# A minibinder against Novosphingobium acylphosphatase

A phenylalanine in a glycine-containing loop marks this site on the acylphosphatase from Novosphingobium, with a helix on one side and a proline-bearing loop nearby. All structures here were predicted, and every binding outcome was calculated from those models rather than measured.

Target: MVQCCRVVISGRVQGVFFREWTVGVARELGVTGWVRNCSDGTVEVKAMGAPHLLDQFTARLREGSPASQVTAVQVESPAPEDFRGSSRRQTV

Starting 90-residue binder: MTQEEFAREQKRRYERLFAEDPRSIEAYAYGSLWGYFALSRHFPSVEAFLREIGREELLRALDEQIRDTGSPEAKEGARIAKEIVLREFQ

Modelled complex:
């Protein structure tokens, strides 16, 4: 079954190529969705895939890109959405 | 210096300075530069993309980070990283 999650990542996560890291991990695992920087300094991800793959994906997000320092990861399970692939989104 | 040599130097600088002062904006700058090149070793499609990127594309990516980042510390780190590229990476 395909599930969806919304992840908000806090810490030193902007300006360290975290969005690019996230897209790479998503493609490696076959997870679809999008990632964006938020004006409050956090990174927001929406992802869809099999539950096992989403667990792996969120674990990788807690590690973060090489220069990042993740201090918090908040995961929600919203209703599934129809994502049209994996992408980076503009900062809002 | 080569792209590979440049990346290794930023990694070395990052690791040394981060161990002494993880709040350092300079460590943040070195880490950002190292992180950019580390992507190429981690994912084949990203690796191909980054292997084709030279000095100008790196500067463009840093300008984008400066514009897109909400954190003041991250913005300053990206500015320092840009200065390093301008001075040390040909």
């Amino acid at each position: 079954m395909v599930q969806c999650c919304r992840v908000v990542i806090s810490g030193r996560v902007q300006g360290v190529f975290f969005r690019e890291w996230t897209v790479g991990v998503a493609r490696e695992l076959g997870v679809t969705g999008w990632v964006r920087n938020c004006s409050d300094g956090t990174v927001e991800v929406k992802a869809m895939g099999a539950p096992h793959l989403l667990d792996q994906f969120t674990a990788r997000l807690r590690e973060g890109s090489p220069a990042s320092q993740v201090t918090a990861v908040q995961v929600e399970s919203p209703a599934p959405e129809d994502f049209r692939g994996s992408s980076r989104r503009q900062t809002v | 210096m080569t792209q590979e040599e440049f990346a290794r130097e930023q990694k070395r600088r990052y690791e040394r300075l981060f161990a002494e002062d993880p709040r350092s904006i300079e460590a943040y700058a070195y880490g950002s530069l190292w992180g950019y090149f580390a992507l190429s070793r981690h994912f084949p499609s990203v690796e191909a993309f980054l292997r084709e990127i030279g000095r100008e594309e790196l500067l463009r990516a840093l300008d984008e980070q400066i514009r897109d980042t909400g954190s003041p510390e991250a913005k300053e780190g990206a500015r320092i990283a840009k200065e390093i590229v301008l001075r040390e990476f040909q």

Each variant was built on and compared with the baseline, the best design up to that point.

## The Gly15 loop and its surroundings

The binder change Ser32→Val was predicted to be neutral and was not kept. Serine had hydrogen-bonded to the backbone of target Gly15, whereas valine, lacking a hydroxyl, only grazed Gly15 and Phe17. Binder Gln65 also lost its bond to Gly15, but a new salt bridge from binder Glu64 to target Arg88 may have compensated.

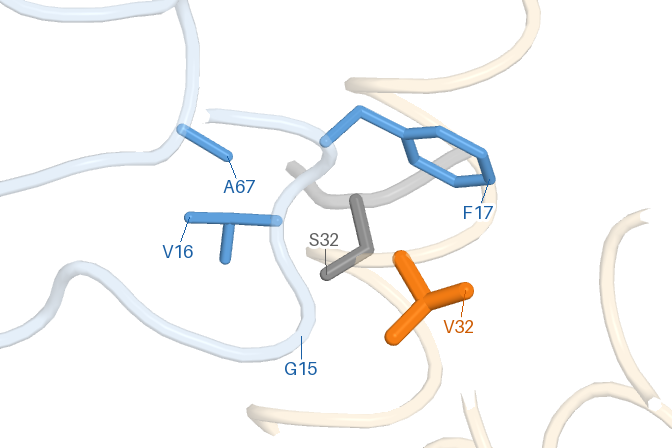
Ser32→Val near target Gly15, Val16, Phe17 and Ala67, with the old side chain gray, the new one orange and target residues blue. These views use one predicted model apiece and draw its polar contacts as dashes; the text follows the consensus of the predictions, so the two can differ.

With Tyr14→Phe, Ala38→Glu and Phe43→Met, computed binding went down. Binder Ala38 had rested against target Pro66, Tyr14 had brushed target Ala67, and Phe43 had held no consistent contact. The variant could not be placed reliably, so its contacts offered no explanation.

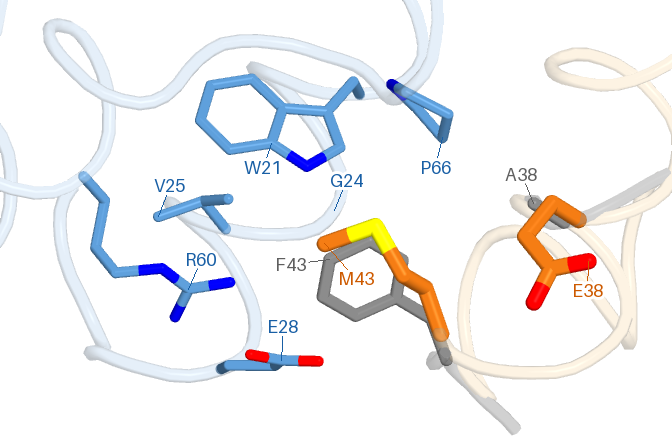
Phe43→Met and Ala38→Glu, with target Trp21, Gly24, Val25, Glu28, Arg60 and Pro66.

Ser32→Trp, Leu62→Ile, Thr69→Leu and Ala74→His together underperformed badly in silico. All the original residues had lain along the target loop from Gln14 to Phe17. No dependable binding mode emerged, though bulky replacements for Ser32 and Ala74 may have crowded that loop.

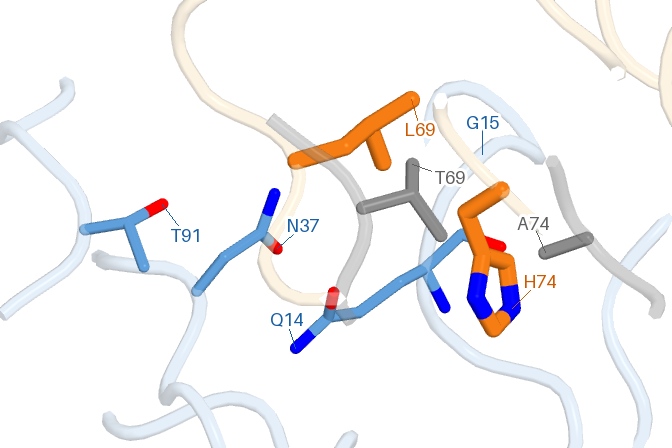
Thr69→Leu and Ala74→His, with target Gln14, Gly15, Asn37 and Thr91.

A variant carrying Arg23→Ser, Gly35→Ser, Gln65→Glu and Gly77→Ala was predicted to stabilize the complex greatly and became the baseline. Binder Glu65 preserved the glutamine's backbone bond to target Gly15 and its packing on Phe17, and added a salt bridge to Arg19, despite the nearby negative charge of target Glu20. Binder Ser35 supplied a new hydrogen bond to the backbone of target Ala67. Binder position 23 still only skimmed target Arg12, and 77 stayed out of contact. The new polar links were plausible contributors, as was the removal of helix-weakening glycines, but none was tested alone.

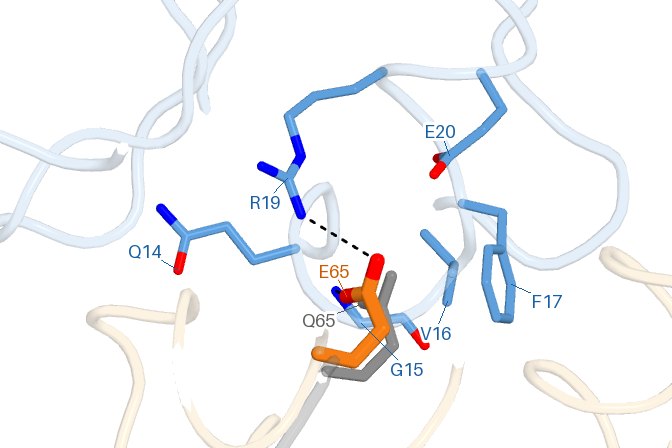
Gln65→Glu, with target Gln14, Gly15, Val16, Phe17, Arg19 and Glu20.

Computed binding fell sharply with Tyr14→Ile, Tyr36→Ala, Leu62→Ala and Glu64→Phe. In the baseline, binder Tyr36 and Leu62 had packed against target Phe17, Tyr14 against Ala67, and Glu64 had paired with Arg88. The new arrangement was too uncertain to read, but stripping hydrophobic cover from Phe17 and removing a charge pair could both have been costly.

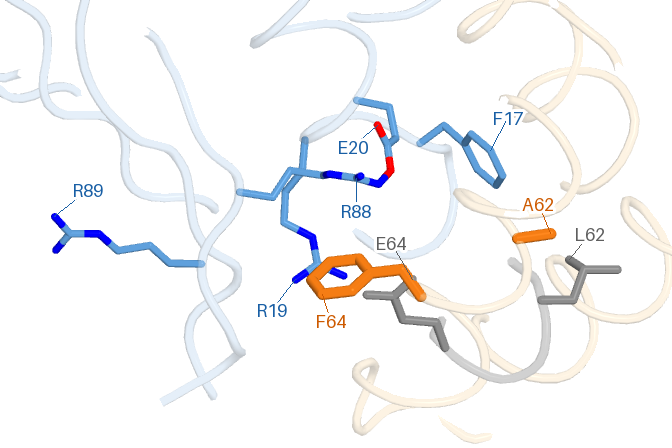
Glu64→Phe and Leu62→Ala, with target Phe17, Arg19, Glu20, Arg88 and Arg89.

Thr69→Ser, made alone, was predicted to be beneficial and was carried forward. The binder's threonine had pressed against target Gln14, while serine made only glancing contact with Gln14, Gly15 and Asn37. Less contact was therefore favored, perhaps because losing a methyl group let the binder loop settle more comfortably.

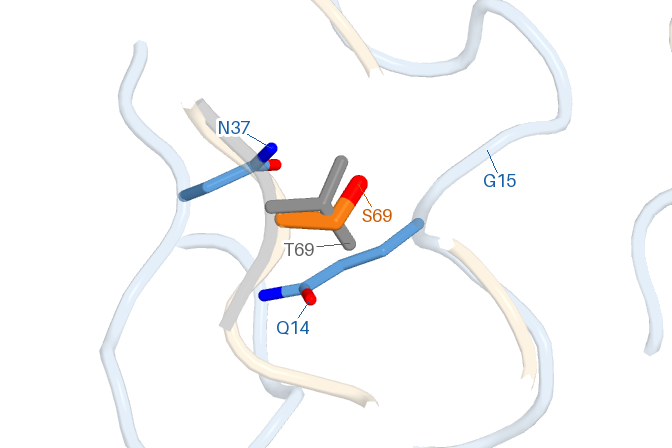
Thr69→Ser, with target Gln14, Gly15 and Asn37.

The combination Pro22→Lys, Tyr28→Leu, Ala38→Thr and Ala74→Gln was expected to hurt considerably. Binder position 22 lost its backbone bond to target Arg12. Leu28 still touched Arg12 but gave up the tyrosine's packing on Val16 and its hydrogen bond to the Gln14 backbone. Binder Thr38 stayed on target Pro66, while Phe43 came away from the target helix. A new bond from binder Gln74 to the Gln14 backbone and the Glu64 bridge to target Arg88 apparently did not make up for these losses.

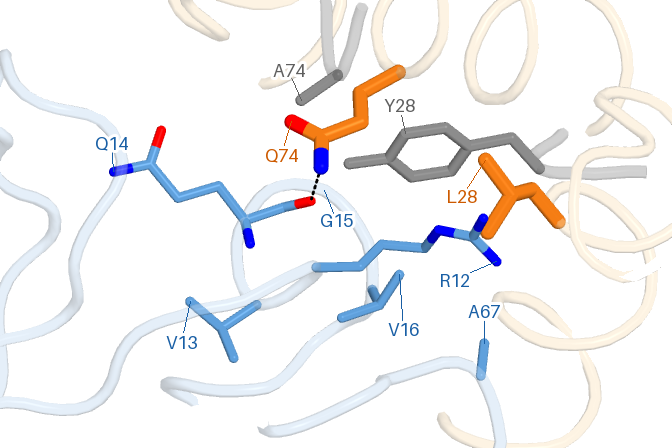
Tyr28→Leu and Ala74→Gln, with target Arg12, Val13, Gln14, Gly15, Val16 and Ala67.

## Pro66 and the Trp21 helix

Ala38→Phe left computed binding essentially unchanged, and alanine was retained. Both binder residues lay against target Pro66, and the variant added a backbone bond from binder Ser45 to target Arg27. The position seemed to have room for a ring without rewarding it.

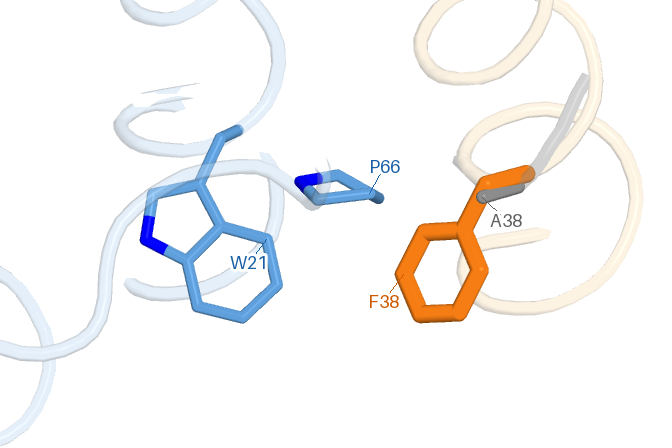
Ala38→Phe, with target Trp21 and Pro66.

Glu9→Leu, Leu39→Val and Ser71→Ala outperformed the baseline in silico and replaced it. Binder Val39 packed against target Glu20 and Trp21 as leucine had. Ala71 kept the bond to target Gln14, which used the binder's backbone and needed no hydroxyl, and position 9 remained off the interface. These unchanged contacts did not explain the gain.

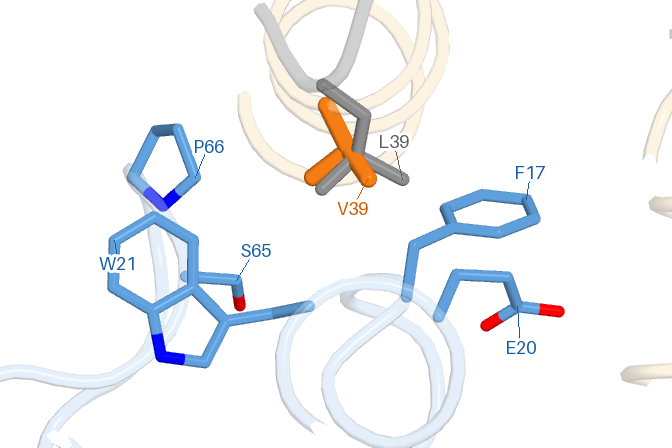
Leu39→Val, with target Phe17, Glu20, Trp21, Ser65 and Pro66.

A variant with Phe18→Thr, Val39→Arg, Val46→Tyr and Leu50→Lys was predicted to be deleterious. Binder Thr18 lost the ring's contact with target Gln69. Arg39 touched target Glu20 without forming a salt bridge and no longer reached Trp21. Tyr46 lost a faint contact with the target helix, and position 50 had none before or after. Binder Phe43 also left target Trp21 and Gly24, and Trp34 left Ala67. Binder His42 gained a bond to target Glu28, but Arg41 approached the like-charged target Arg60. Weaker hydrophobic packing was a reasonable suspect.

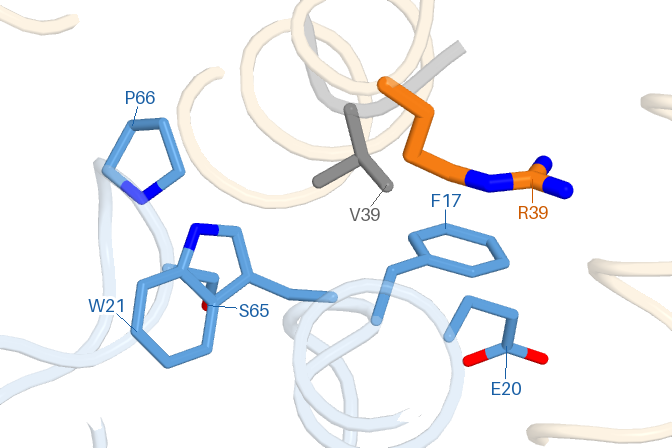
Val39→Arg, with target Phe17, Glu20, Trp21, Ser65 and Pro66.

Ser35→Asn, Phe43→Tyr, Leu50→Ile and Glu65→Asp were jointly predicted to destabilize the complex severely. Binder Asp65 kept the salt bridge to target Arg19, but the shorter side chain lost both the Gly15 bond and the packing on Phe17. Asn35 traded serine's bond to target Ala67 for bonds to Val16, Ser65 and Pro66, while binder Ala38 slipped off Pro66. Tyr43 added bonds to target Glu28 and Arg60, and Ile50 made no contact. The extra hydrogen bonds did not rescue the variant, suggesting that fit against the loops mattered more.

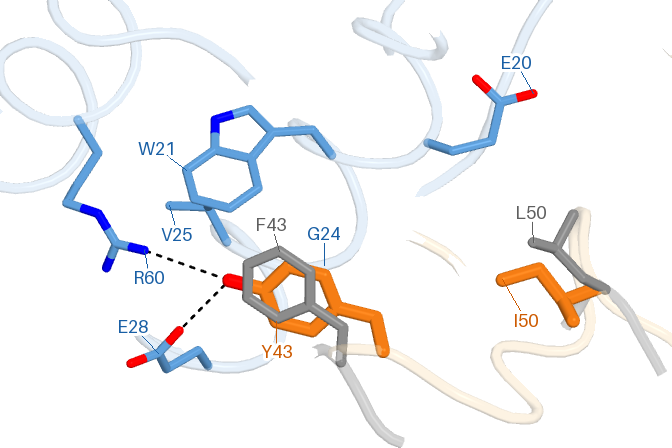
Phe43→Tyr and Leu50→Ile, with target Glu20, Trp21, Gly24, Val25, Glu28 and Arg60.

## Around Gln14 and Phe17

Computed binding declined with Ser45→Trp, Leu50→Gly, Ser69→Tyr and Gly70→Tyr. Binder Trp45 spread over target Gly24, Arg27 and Glu28, where serine had only brushed Arg27. Tyr69 packed on target Gly15, and Tyr70 reached Asn37, Cys38 and Ser39 while keeping its backbone bond to Gln14. However, binder Glu65 lost its bond to target Gly15, and Leu62 replaced Ala61 against Phe17. The rings may have displaced the binder's fourth helix, and Gly50, though out of contact, may have loosened its third.

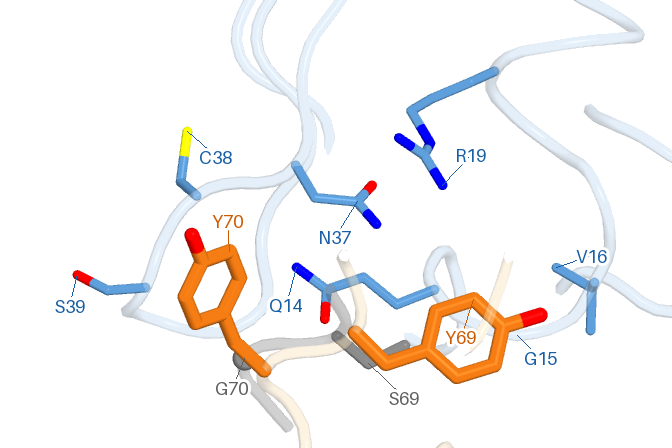
Gly70→Tyr and Ser69→Tyr, with target Gln14, Gly15, Val16, Arg19, Asn37, Cys38 and Ser39.

The single change Tyr36→His was predicted to be strongly deleterious. Histidine still lay against target Phe17, as the binder's tyrosine had. Its smaller, more polar ring might have been a poorer partner, but the contacts alone did not account for the drop.

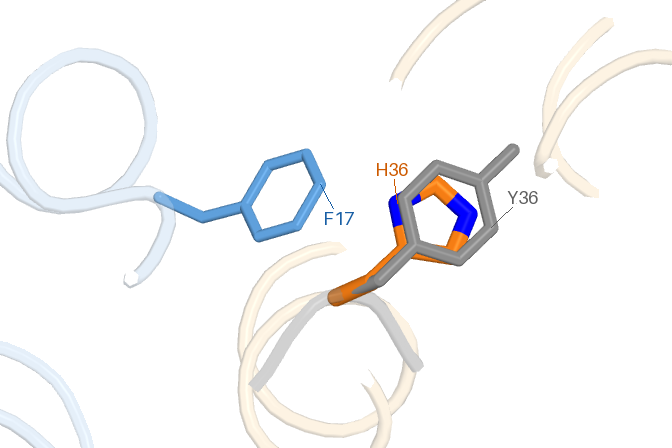
Tyr36→His, with target Phe17.

Tyr36→Phe also underperformed by a wide margin in silico. Packing on target Phe17 again persisted, so an aromatic ring was not sufficient. Both replacements lacked the tyrosine hydroxyl, which pointed to a role for that group, possibly within the binder, since no hydrogen bond from it to the target was seen.

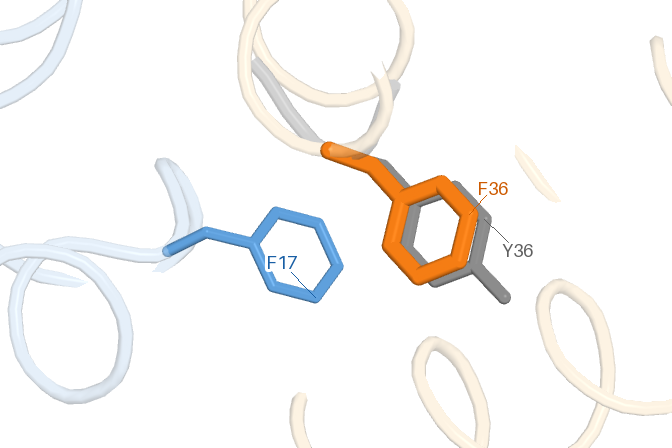
Tyr36→Phe, with target Phe17.

With Pro22→Trp, Arg67→Gln and Gly70→Val, computed binding dropped steeply. Binder positions 22 and 70 kept their backbone bonds to target Arg12 and Gln14, Val70 added packing on target Cys38 and Ser39, and position 67 stayed clear of the target. Lost contacts were thus no explanation. Proline and glycine have unusual backbone preferences, so replacing them may have strained the binder's loops.

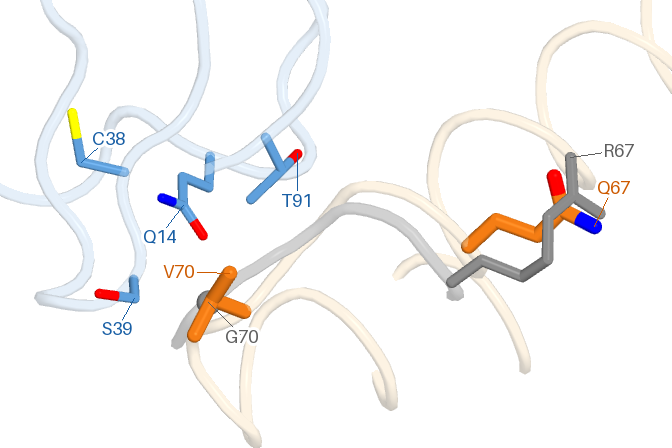
Gly70→Val and Arg67→Gln, with target Gln14, Cys38, Ser39 and Thr91.

## The helix face and Gln69

Ala38→Pro, Phe43→Tyr and Phe49→Leu were expected to hurt binding. Binder Phe43 had covered target Trp21, Gly24, Val25 and Glu28, but Tyr43 merely grazed Glu20 and Gly24. Pro38 still met target Pro66, and position 49 had no lasting contact either way. Because Tyr43 had packed well in an earlier variant, its retreat may have reflected distortion of the binder's second helix by proline.

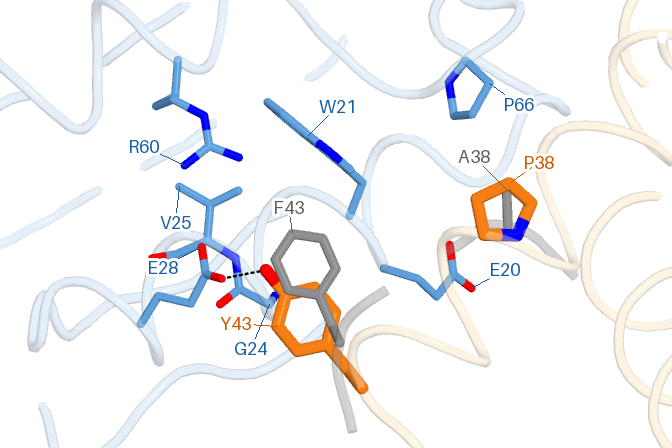
Phe43→Tyr and Ala38→Pro, with target Glu20, Trp21, Gly24, Val25, Glu28, Arg60 and Pro66.

Computed binding went up with Phe18→Tyr, Ile53→Lys and Glu57→Gly, and all were kept. Binder Tyr18 retained the packing on target Gln69 and added a hydrogen bond, a natural pairing of hydroxyl and amide. Positions 53 and 57 remained out of contact. Elsewhere, binder Val46 settled on target Glu20 and Val23, and Glu47 bridged to Arg27, while Phe43 left Glu28. Either the new bond or this shift along the helix could have contributed.

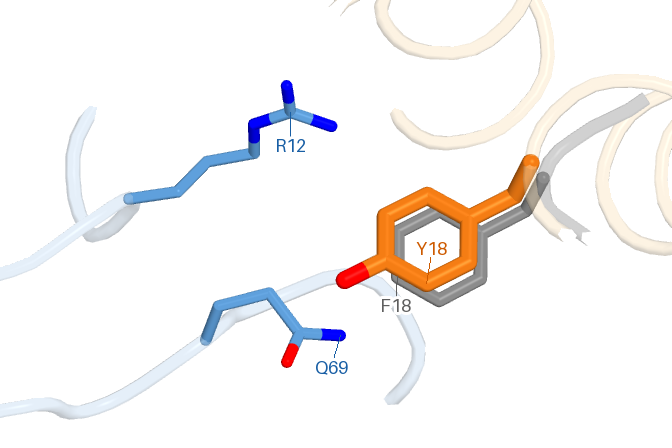
Phe18→Tyr, with target Arg12 and Gln69.

## The overall interface

That variant was the best overall, with a confidently modelled interface and far better predicted binding than the start. It carried Glu9→Leu, Phe18→Tyr, Arg23→Ser, Gly35→Ser, Leu39→Val, Ile53→Lys, Glu57→Gly, Gln65→Glu, Thr69→Ser, Ser71→Ala and Gly77→Ala.

Final sequence: MTQEEFARLQKRRYERLYAEDPSSIEAYAYGSLWSYFAVSRHFPSVEAFLREKGREGLLRALDEEIRDSGAPEAKEAARIAKEIVLREFQ

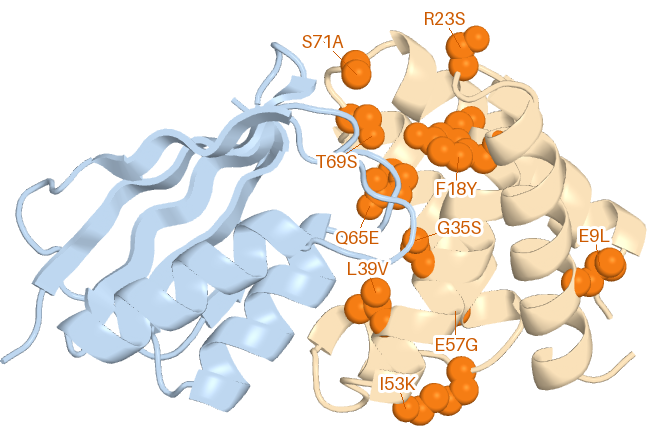
The whole final complex, with the target pale blue, the binder pale orange and side chains that differ from the start as orange spheres.

The predictions favored a binder that enclosed target Phe17 and hydrogen-bonded to the loop backbone beside it. The clearest preferences, from single changes, were tyrosine at binder position 36 and serine over threonine at 69. Position 38 tolerated alanine or phenylalanine, and 32 serine or valine.

Evidence from grouped changes was less certain. It favored binder Glu65, long enough to reach target Gly15, Phe17 and Arg19 together, along with Ser35 at the Ala67 backbone, Tyr28 across Arg12, Gln14 and Val16, and Tyr18 at Gln69. Hydrophobic binder residues, Val39 and Phe43, suited the helix face around target Trp21, and acidic ones, Glu47, Glu64 and Asp68, met the target's arginines.

The predictions argued against replacing binder Tyr36 and, more tentatively, against shortening Glu65, charging position 39, altering Pro22, or adding bulk at 69, 70 and 74 beside target Gln14.